# Binding the Panacea domain of a SocA-like antitoxin

This site on the antitoxin SocA-like Panacea domain-containing protein from Caldicellulosiruptor posed a mixed chemical problem. Acidic side chains lay beside aromatic and aliphatic patches, so a small binder had to pair with charges while covering nonpolar surface. All structures and effects on binding here came from prediction and are presumably reasonable guesses, but none was measured.

Target sequence: MEKKYRLYLCDNKEDALLVYVIKRWTEMSKIPLGRTIIQKLCYFLKKSGVPFDFNYELYTYGPFSIDLYDKMDELLVDGVIRDQYSGKEKKEKSVYRVTESAEYLIKKYNGYIMNYKETIDRIINKLKEFTPTQLELLSTILYYIKSYQNFYSKLPTQNEVVCGVKEIKKNKFSEDDIKEKYNFIIENIL

Starting binder sequence: MSFRRRKRMYERARELLRLISRELREEQLARAEEAGLTSAEAFVEYFKALIEGPDAVAEELGIDE

This is the structural model for those sequences.
């Protein structure tokens, strides 16, 4: 009776996979898992073959999915995750942590999670030292490349990506920073 | 705001985003074809327009990005 978990929204393999991602980031990175990081991380994972059903759109601060935003709300309501700063002022950044209910989910759906564990751990390892602002730039570059490829059926050149991202982000990121992050994407993500 | 109201808000956001994205894609393809823009030029204009819709939806519905 004491360890019986009642999950009304989130007792399924797809949600367990997301919960595994949240747990692994908090284990592997010193950077707190906030709203920006979970959005960008899941975008990279989706584009790397993890089967998230989150539709991404491009916002001012980079790729963002309302589907993931909605799912995080469900995980909070079911008590699968908690926000370390829950109940504080809106201005304070969220920091997500797994709960004991998350361990139940991960154990229950471990067979499914194992299919993607190698990819998840690899991508987290590559991204774990980037700040939220650096992940904004990285994910915007990936979104640009993928959208360009989808639109024209060919890859953009480095110069096209750098100029296009610079035009959209104006003075937020230097040309050299965009080039460096482009090279990171080509070498590590694509 | 209650959980049920938040769920309705998320579904409304999805509807708006789908409509905006479809309209932008169709419009940009037509303008690029008519104007004779290069691939890069046409795509930059399309990409700039992509951001305006989602930001407006997020602001209207009070979604923190």
């Amino acid at each position: 009776m004491e360890k019986k978990y009642r999950l009304y929204l989130c007792d399924n393999k797809e949600d367990a996979l997301l919960v595994y991602v949240i747990k692994r980031w908090t284990e592997m990175s010193k950077i707190p898992l906030g709203r920006t990081i979970i959005q960008k991380l899941c975008y990279f994972l989706k584009k790397s073959g993890v089967p998230f059903d989150f539709n991404y759109e491009l916002y001012t601060y980079g790729p963002f999915s309302i589907d993931l935003y909605d799912k995080m709300d469900e995980l909070l309501v079911d008590g699968v995750i908690r926000d370390q700063y829950s109940g504080k002022e809106k201005k304070e950044k969220s920091v997500y942590r797994v709960t004991e209910s998350a361990e139940y989910l991960i154990k229950k759906y471990n067979g499914y999670i194992m299919n993607y564990k190698e990819t998840i751990d690899r991508i987290i390892n590559k991204l774990k030292e980037f700040t939220p602002t650096q992940l904004e730039l990285l994910s915007t570059i990936l979104y640009y490349i993928k959208s360009y490829q989808n639109f024209y059926s060919k890859l953009p050149t480095q110069n096209e990506v750098v100029c296009g991202v610079k035009e959209i982000k104006k003075n937020k990121f230097s040309e050299d920073d965009i080039k460096e992050k482009y090279n990171f994407i080509i070498e590590n993500i694509l | 705001m209650s959980f049920r109201r938040r769920k309705r808000m998320y579904e409304r956001a999805r509807e708006l985003l789908r409509l905006i994205s479809r309209e932008l894609r169709e419009e940009q393809l037509a303008r690029a074809e008519e104007a004779g823009l290069t691939s890069a030029e046409a795509f930059v204009e399309y990409f700039k327009a992509l951001i305006e819709g989602p930001d407006a939806v997020a602001e209207e519905l009070g979604i923190d990005e």

Every replacement was made in the two-helix binder. Each design was compared with the template, meaning the best design up to that point.

## The aromatic patch and the acidic face

Replacing Phe43 with Trp ranked far lower. In helix 2, Phe43 had nestled among the target's Tyr144, Ser147, Tyr148, Phe151 and Tyr152. The variant could not be placed reliably, perhaps because the larger indole did not fit.

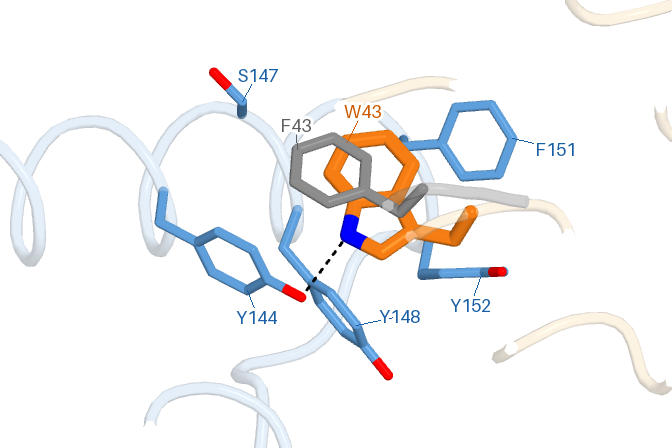
Phe43 to Trp by the target's Tyr144, Tyr148, Phe151 and Tyr152, with the old side chain gray, the new one orange and target residues blue. Only one of the repeated predictions is pictured each time, with dashes for its possible hydrogen bonds; the description keeps to bonds found in a majority of the models.

A design combining Arg6 to Tyr, Tyr10 to His and Glu65 to Ser ranked far lower, with no dependable binding mode. In helix 1, Arg6 had formed a salt bridge and Tyr10 a hydrogen bond with the target's Asp73, while the tail residue Glu65 had rested on target aromatics. Any of these losses could have mattered.

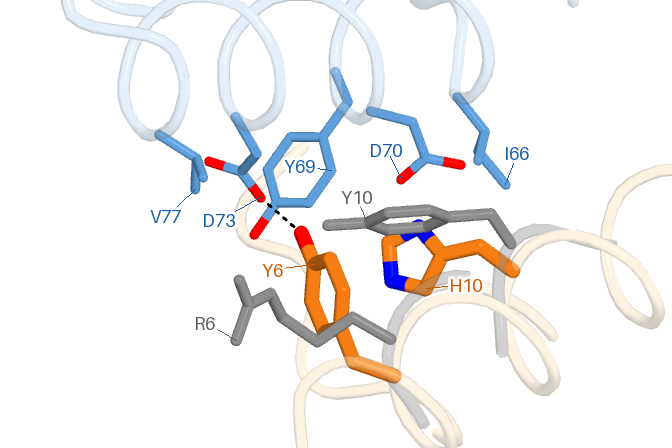
Arg6 to Tyr and Tyr10 to His near the target's Ile66, Tyr69, Asp70 and Asp73.

## Helix 2 and its flanking loops

With Phe47 changed to Leu, the design ranked higher and became the template. Leucine gave up contact with the target's Tyr143 but kept Leu58, Tyr144 and Ile168, and the binder's Val44 newly reached the target's Tyr144 and Gly164. The smaller side chain may have let the helix settle closer.

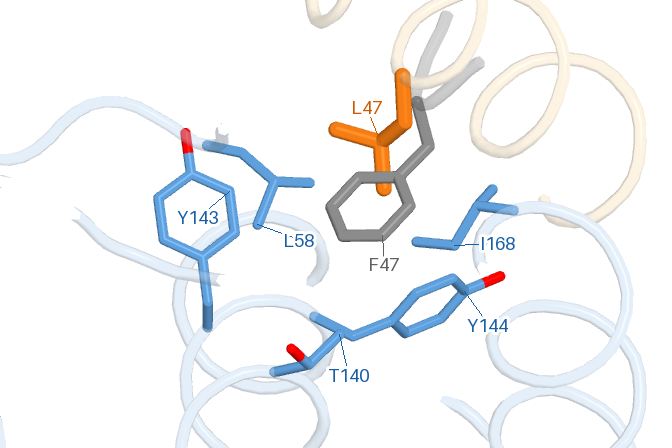
Phe47 to Leu among the target's Leu58, Tyr143, Tyr144 and Ile168.

Leu61 to Asp ranked far lower and left the binder's placement uncertain. This helix 2 leucine had only grazed the target's Ile66, so lost contact explained little. A carboxylate may have disturbed the binder's own packing.

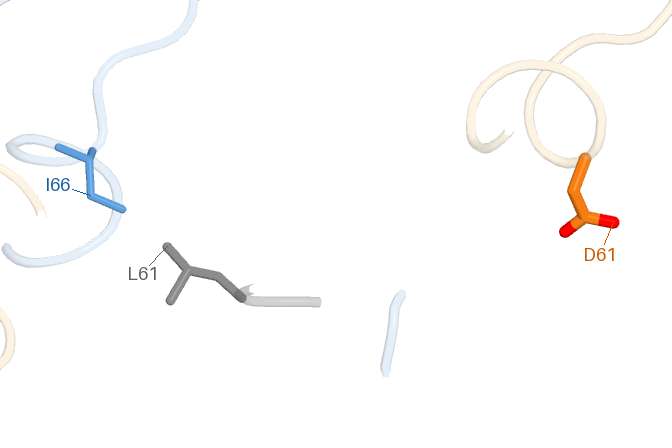
Leu61 to Asp, laid onto the template's pose beside the target's Ile66.

Changing Ser39 to Trp ranked far lower, and no convincing complex emerged. This serine, in the loop between the helices, had lain against the target's Tyr152 and hydrogen-bonded to it through the backbone. A bulky ring plausibly prevented that close approach.

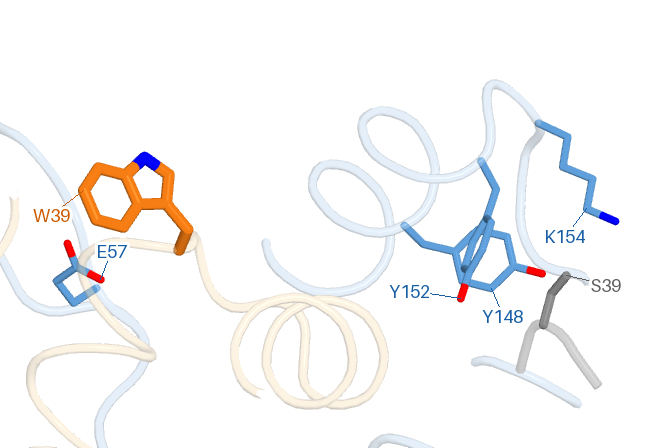
Ser39 to Trp, laid onto the template's pose near the target's Tyr148, Tyr152 and Lys154.

The design carrying Pro54 to His ranked far higher and took over as template. Histidine kept proline's contacts with the target's Glu57 and Tyr59 and added a hydrogen bond to its Leu58 backbone. The binder's Leu17 and Ile63 also met the target's Ile66. Both the new bond and the removal of a proline from helix 2 could have helped.

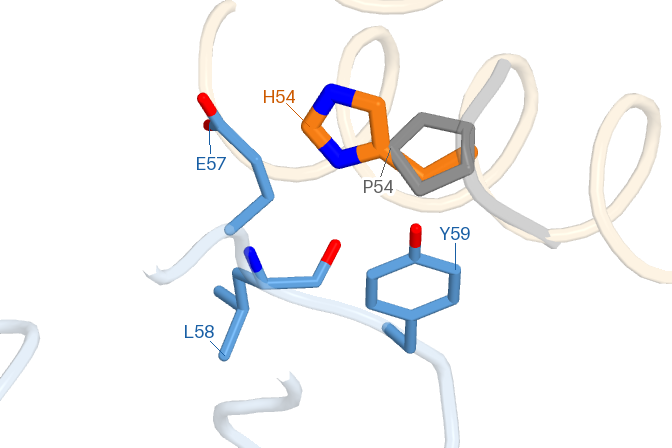
Pro54 to His beside the target's Glu57, Leu58 and Tyr59.

Together, Leu47 to Phe, Ile51 to Asn and Glu65 to Gln ranked far lower. Phe47 regained the target's Tyr143, Asn51 traded packing on the target's Thr60 for a hydrogen bond to its backbone, and Gln65 lost such a bond. Phenylalanine had already fared worse than leucine here, but a polar amide at the nonpolar position 51 may also have been costly.

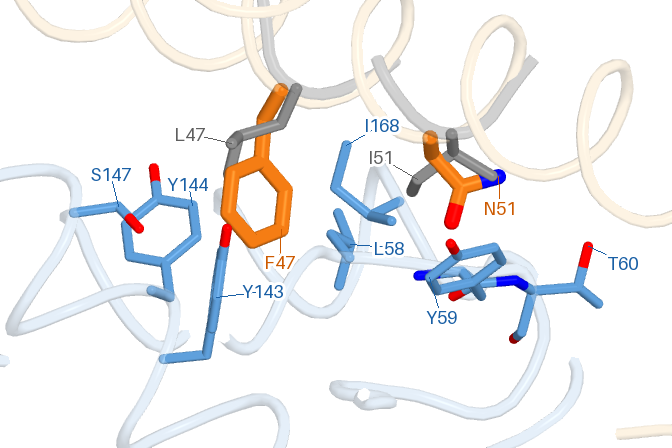
Leu47 to Phe and Ile51 to Asn near the target's Leu58, Tyr59, Thr60 and Tyr144.

## Around the target's Tyr59 and Ile66

Pairing Leu17 to Tyr with Ile63 to Leu ranked lower. In helix 1, Tyr17 kept the target's Ile66, reached its Glu57 and Tyr59, and hydrogen-bonded to the latter. In the tail, however, Leu63 lost the target's Phe64, and Asp64 lost its backbone bond to the target's Tyr69. The gains apparently did not offset a looser tail.

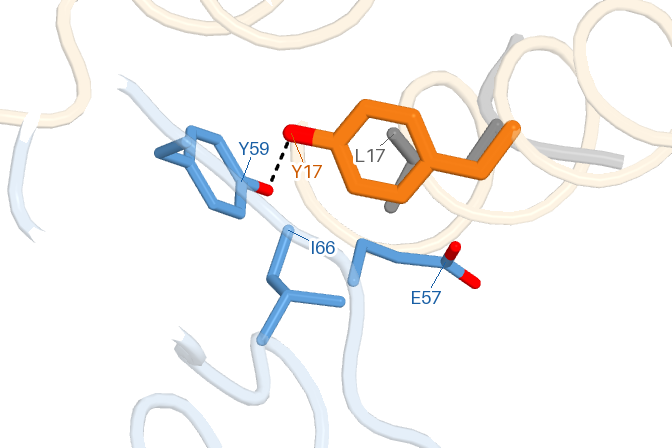
Leu17 to Tyr near the target's Glu57, Tyr59 and Ile66.

Tyr46 to Lys with Ile51 to Val ranked far lower. Both helix 2 positions kept their target partners, Phe151 for Lys46 and Leu58, Tyr59 and Thr60 for Val51, so those contacts did not explain the drop. Slimmer side chains may have filled the space less well, and the tail lost hydrogen bonds to the target's Thr60 and Tyr69.

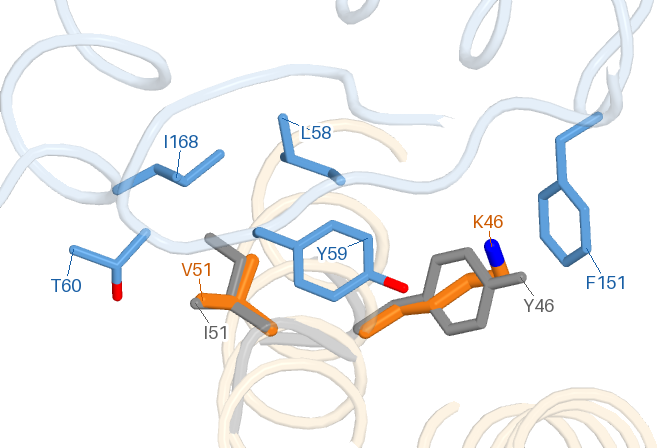
Tyr46 to Lys and Ile51 to Val with the target's Leu58, Tyr59, Thr60 and Phe151.

A design with Arg25 to Thr and Asp55 to Glu ranked far lower. Thr25, in helix 1, still touched the target's Phe151. Asp55 had packed against the target's Thr60 and hydrogen-bonded to both its side chain and backbone, whereas Glu55 kept only the side-chain bond. Glutamate was perhaps too long, though its effect was not isolated.

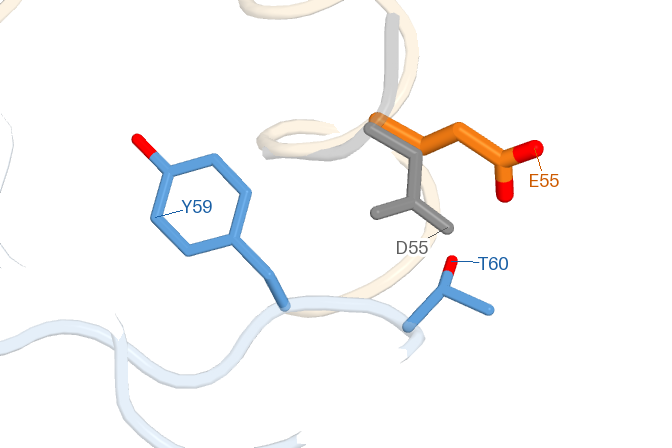
Asp55 to Glu beside the target's Tyr59 and Thr60.

## The middle of each helix

On its own, Tyr10 to Arg ranked lower. Tyrosine had spanned the target's Ile66, Tyr69, Asp70 and Asp73. Arginine packed only against Tyr69 and formed a salt bridge with Asp70, while the binder's Lys7 lost its own bridge to that aspartate. Charge seemed a poor substitute for the ring's broad coverage.

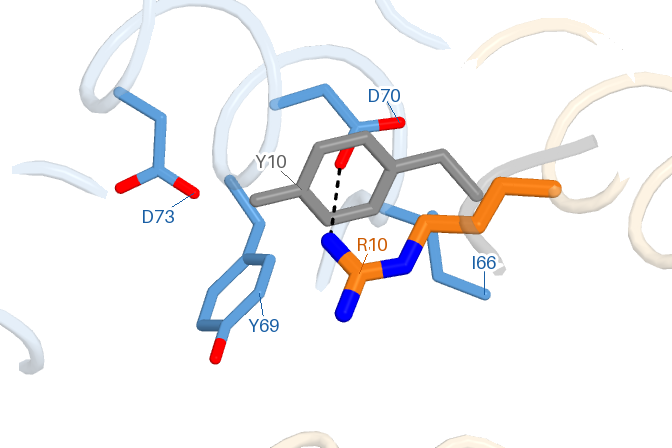
Tyr10 to Arg near the target's Ile66, Tyr69, Asp70 and Asp73.

Leu47 to Pro ranked far lower, giving no trustworthy complex. Proline lacks a backbone NH and probably distorted helix 2 just where leucine had met the target's Leu58, Tyr144 and Ile168.

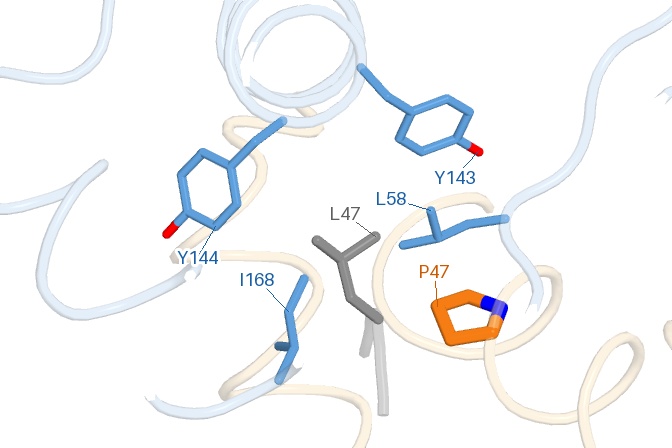
Leu47 to Pro, laid onto the template's pose by the target's Leu58, Tyr144 and Ile168.

## The edges of the interface

Combining Gln28 to Tyr and Thr38 to Pro ranked higher, and both were carried forward. Neither old residue had touched the target consistently. Tyr28, in helix 1, now lay against the target's Phe151 and hydrogen-bonded to its Tyr152, which Pro38 also contacted from the loop. Covering these rings likely helped, though the credit could not be divided.

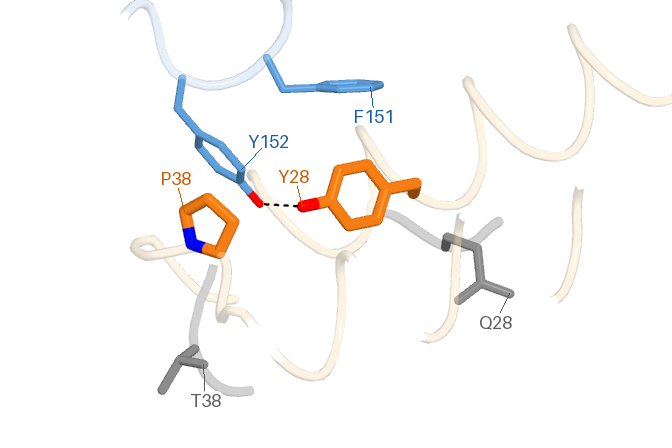
Gln28 to Tyr and Thr38 to Pro beside the target's Phe151 and Tyr152.

Ala42 to Ile, Leu50 to Gln and Glu65 to Ile together ranked higher, giving a new template. In helix 2, Ile42 just brushed the target's Tyr152, and Gln50 turned a marginal contact with the target's Tyr143 into a hydrogen bond. Ile65 kept the target's Tyr59, Tyr61 and Phe64, rings that may suit a nonpolar neighbor better than a carboxylate. None was tested alone.

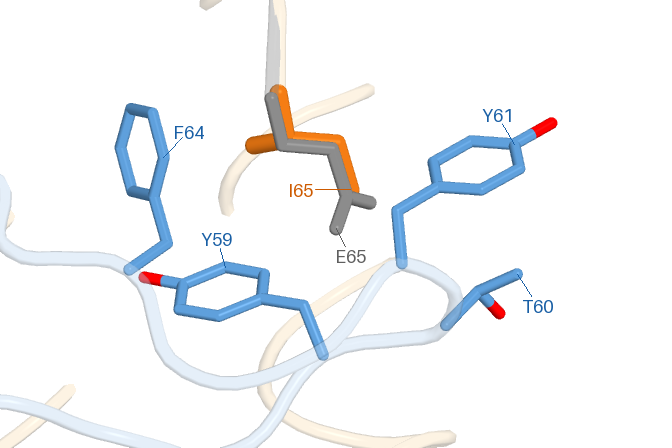
Glu65 to Ile among the target's Tyr59, Thr60, Tyr61 and Phe64.

## Helix 1 along the acidic face

Arg14 to Lys ranked about level with the template and was not kept. Lysine preserved the salt bridges to the target's Asp67 and Asp70 and added packing on its Ile66 and Asp67. Either positive side chain appeared to serve.

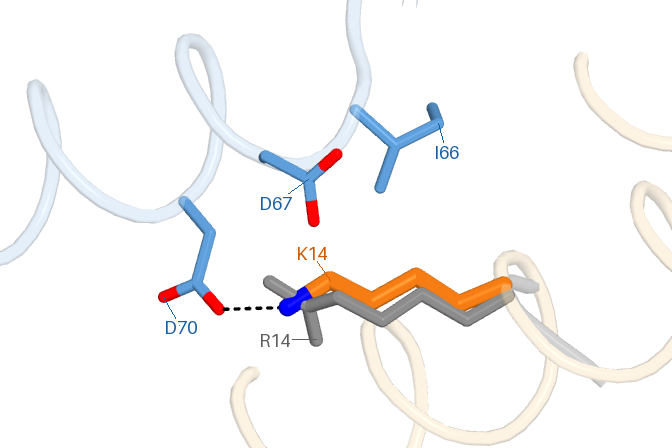
Arg14 to Lys near the target's Ile66, Asp67 and Asp70.

The combination of Tyr10 to His, Leu29 to Arg and Ile51 to Met ranked lower. His10 lost the target's Asp73 and hydrogen-bonded to Asp70 instead, while the binder's Lys7 lost its bridge there. Arg29 kept the target's Phe151 and added a bond to its backbone, and Met51 exchanged the target's Thr60 for Ile168. Reduced coverage at position 10 would fit the arginine result, but the cause remained open.

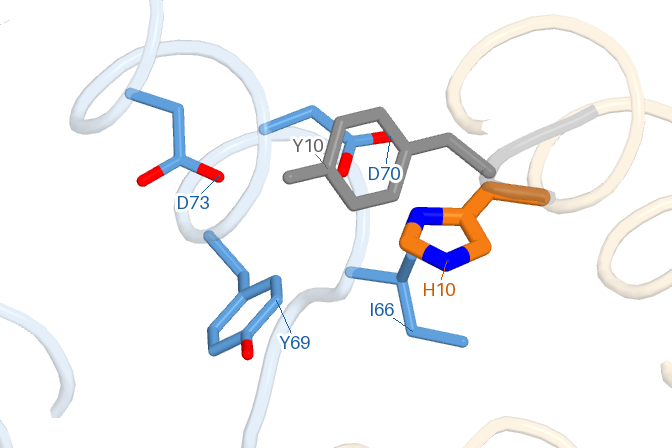
Tyr10 to His near the target's Ile66, Tyr69, Asp70 and Asp73.

## What the target asked of a binder

The best design carried Gln28 to Tyr, Thr38 to Pro, Ala42 to Ile, Phe47 to Leu, Leu50 to Gln, Pro54 to His and Glu65 to Ile. It ranked far higher than the start, and its interface was predicted with confidence.

Final binder sequence: MSFRRRKRMYERARELLRLISRELREEYLARAEEAGLPSAEIFVEYLKAQIEGHDAVAEELGIDI

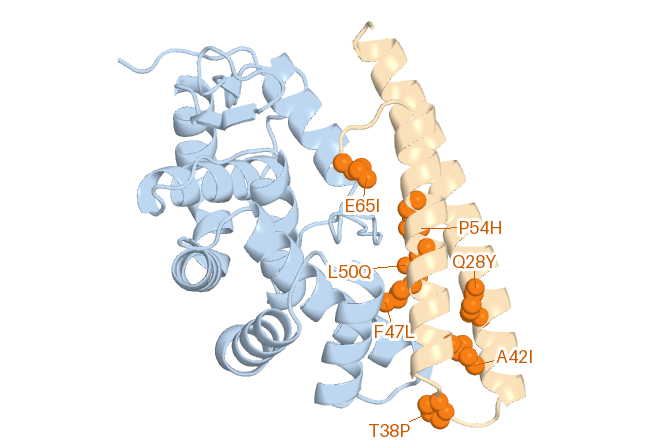
The whole final complex, with the target pale blue, the binder pale orange and side chains that differ from the start as orange spheres.

On helix 1, the predictions favored Tyr10 across the target's Ile66, Tyr69, Asp70 and Asp73, with Arg6, Lys7 and either Arg or Lys at 14 meeting the acidic face. On helix 2, they favored Phe43 in the aromatic patch, Leu47 and Ile51 against the target's Leu58, and His54 and Asp55 bonding to the target's loop backbone. At the edges, the binder's Tyr28 and Pro38 were favored as a pair, and Ile42, Gln50 and Ile65 as a group.

The predictions argued against tryptophan at binder positions 39 or 43, proline at 47, aspartate at 61 and arginine at 10. Every design that altered Ile51 or Asp55 also ranked lower, though always with other replacements present.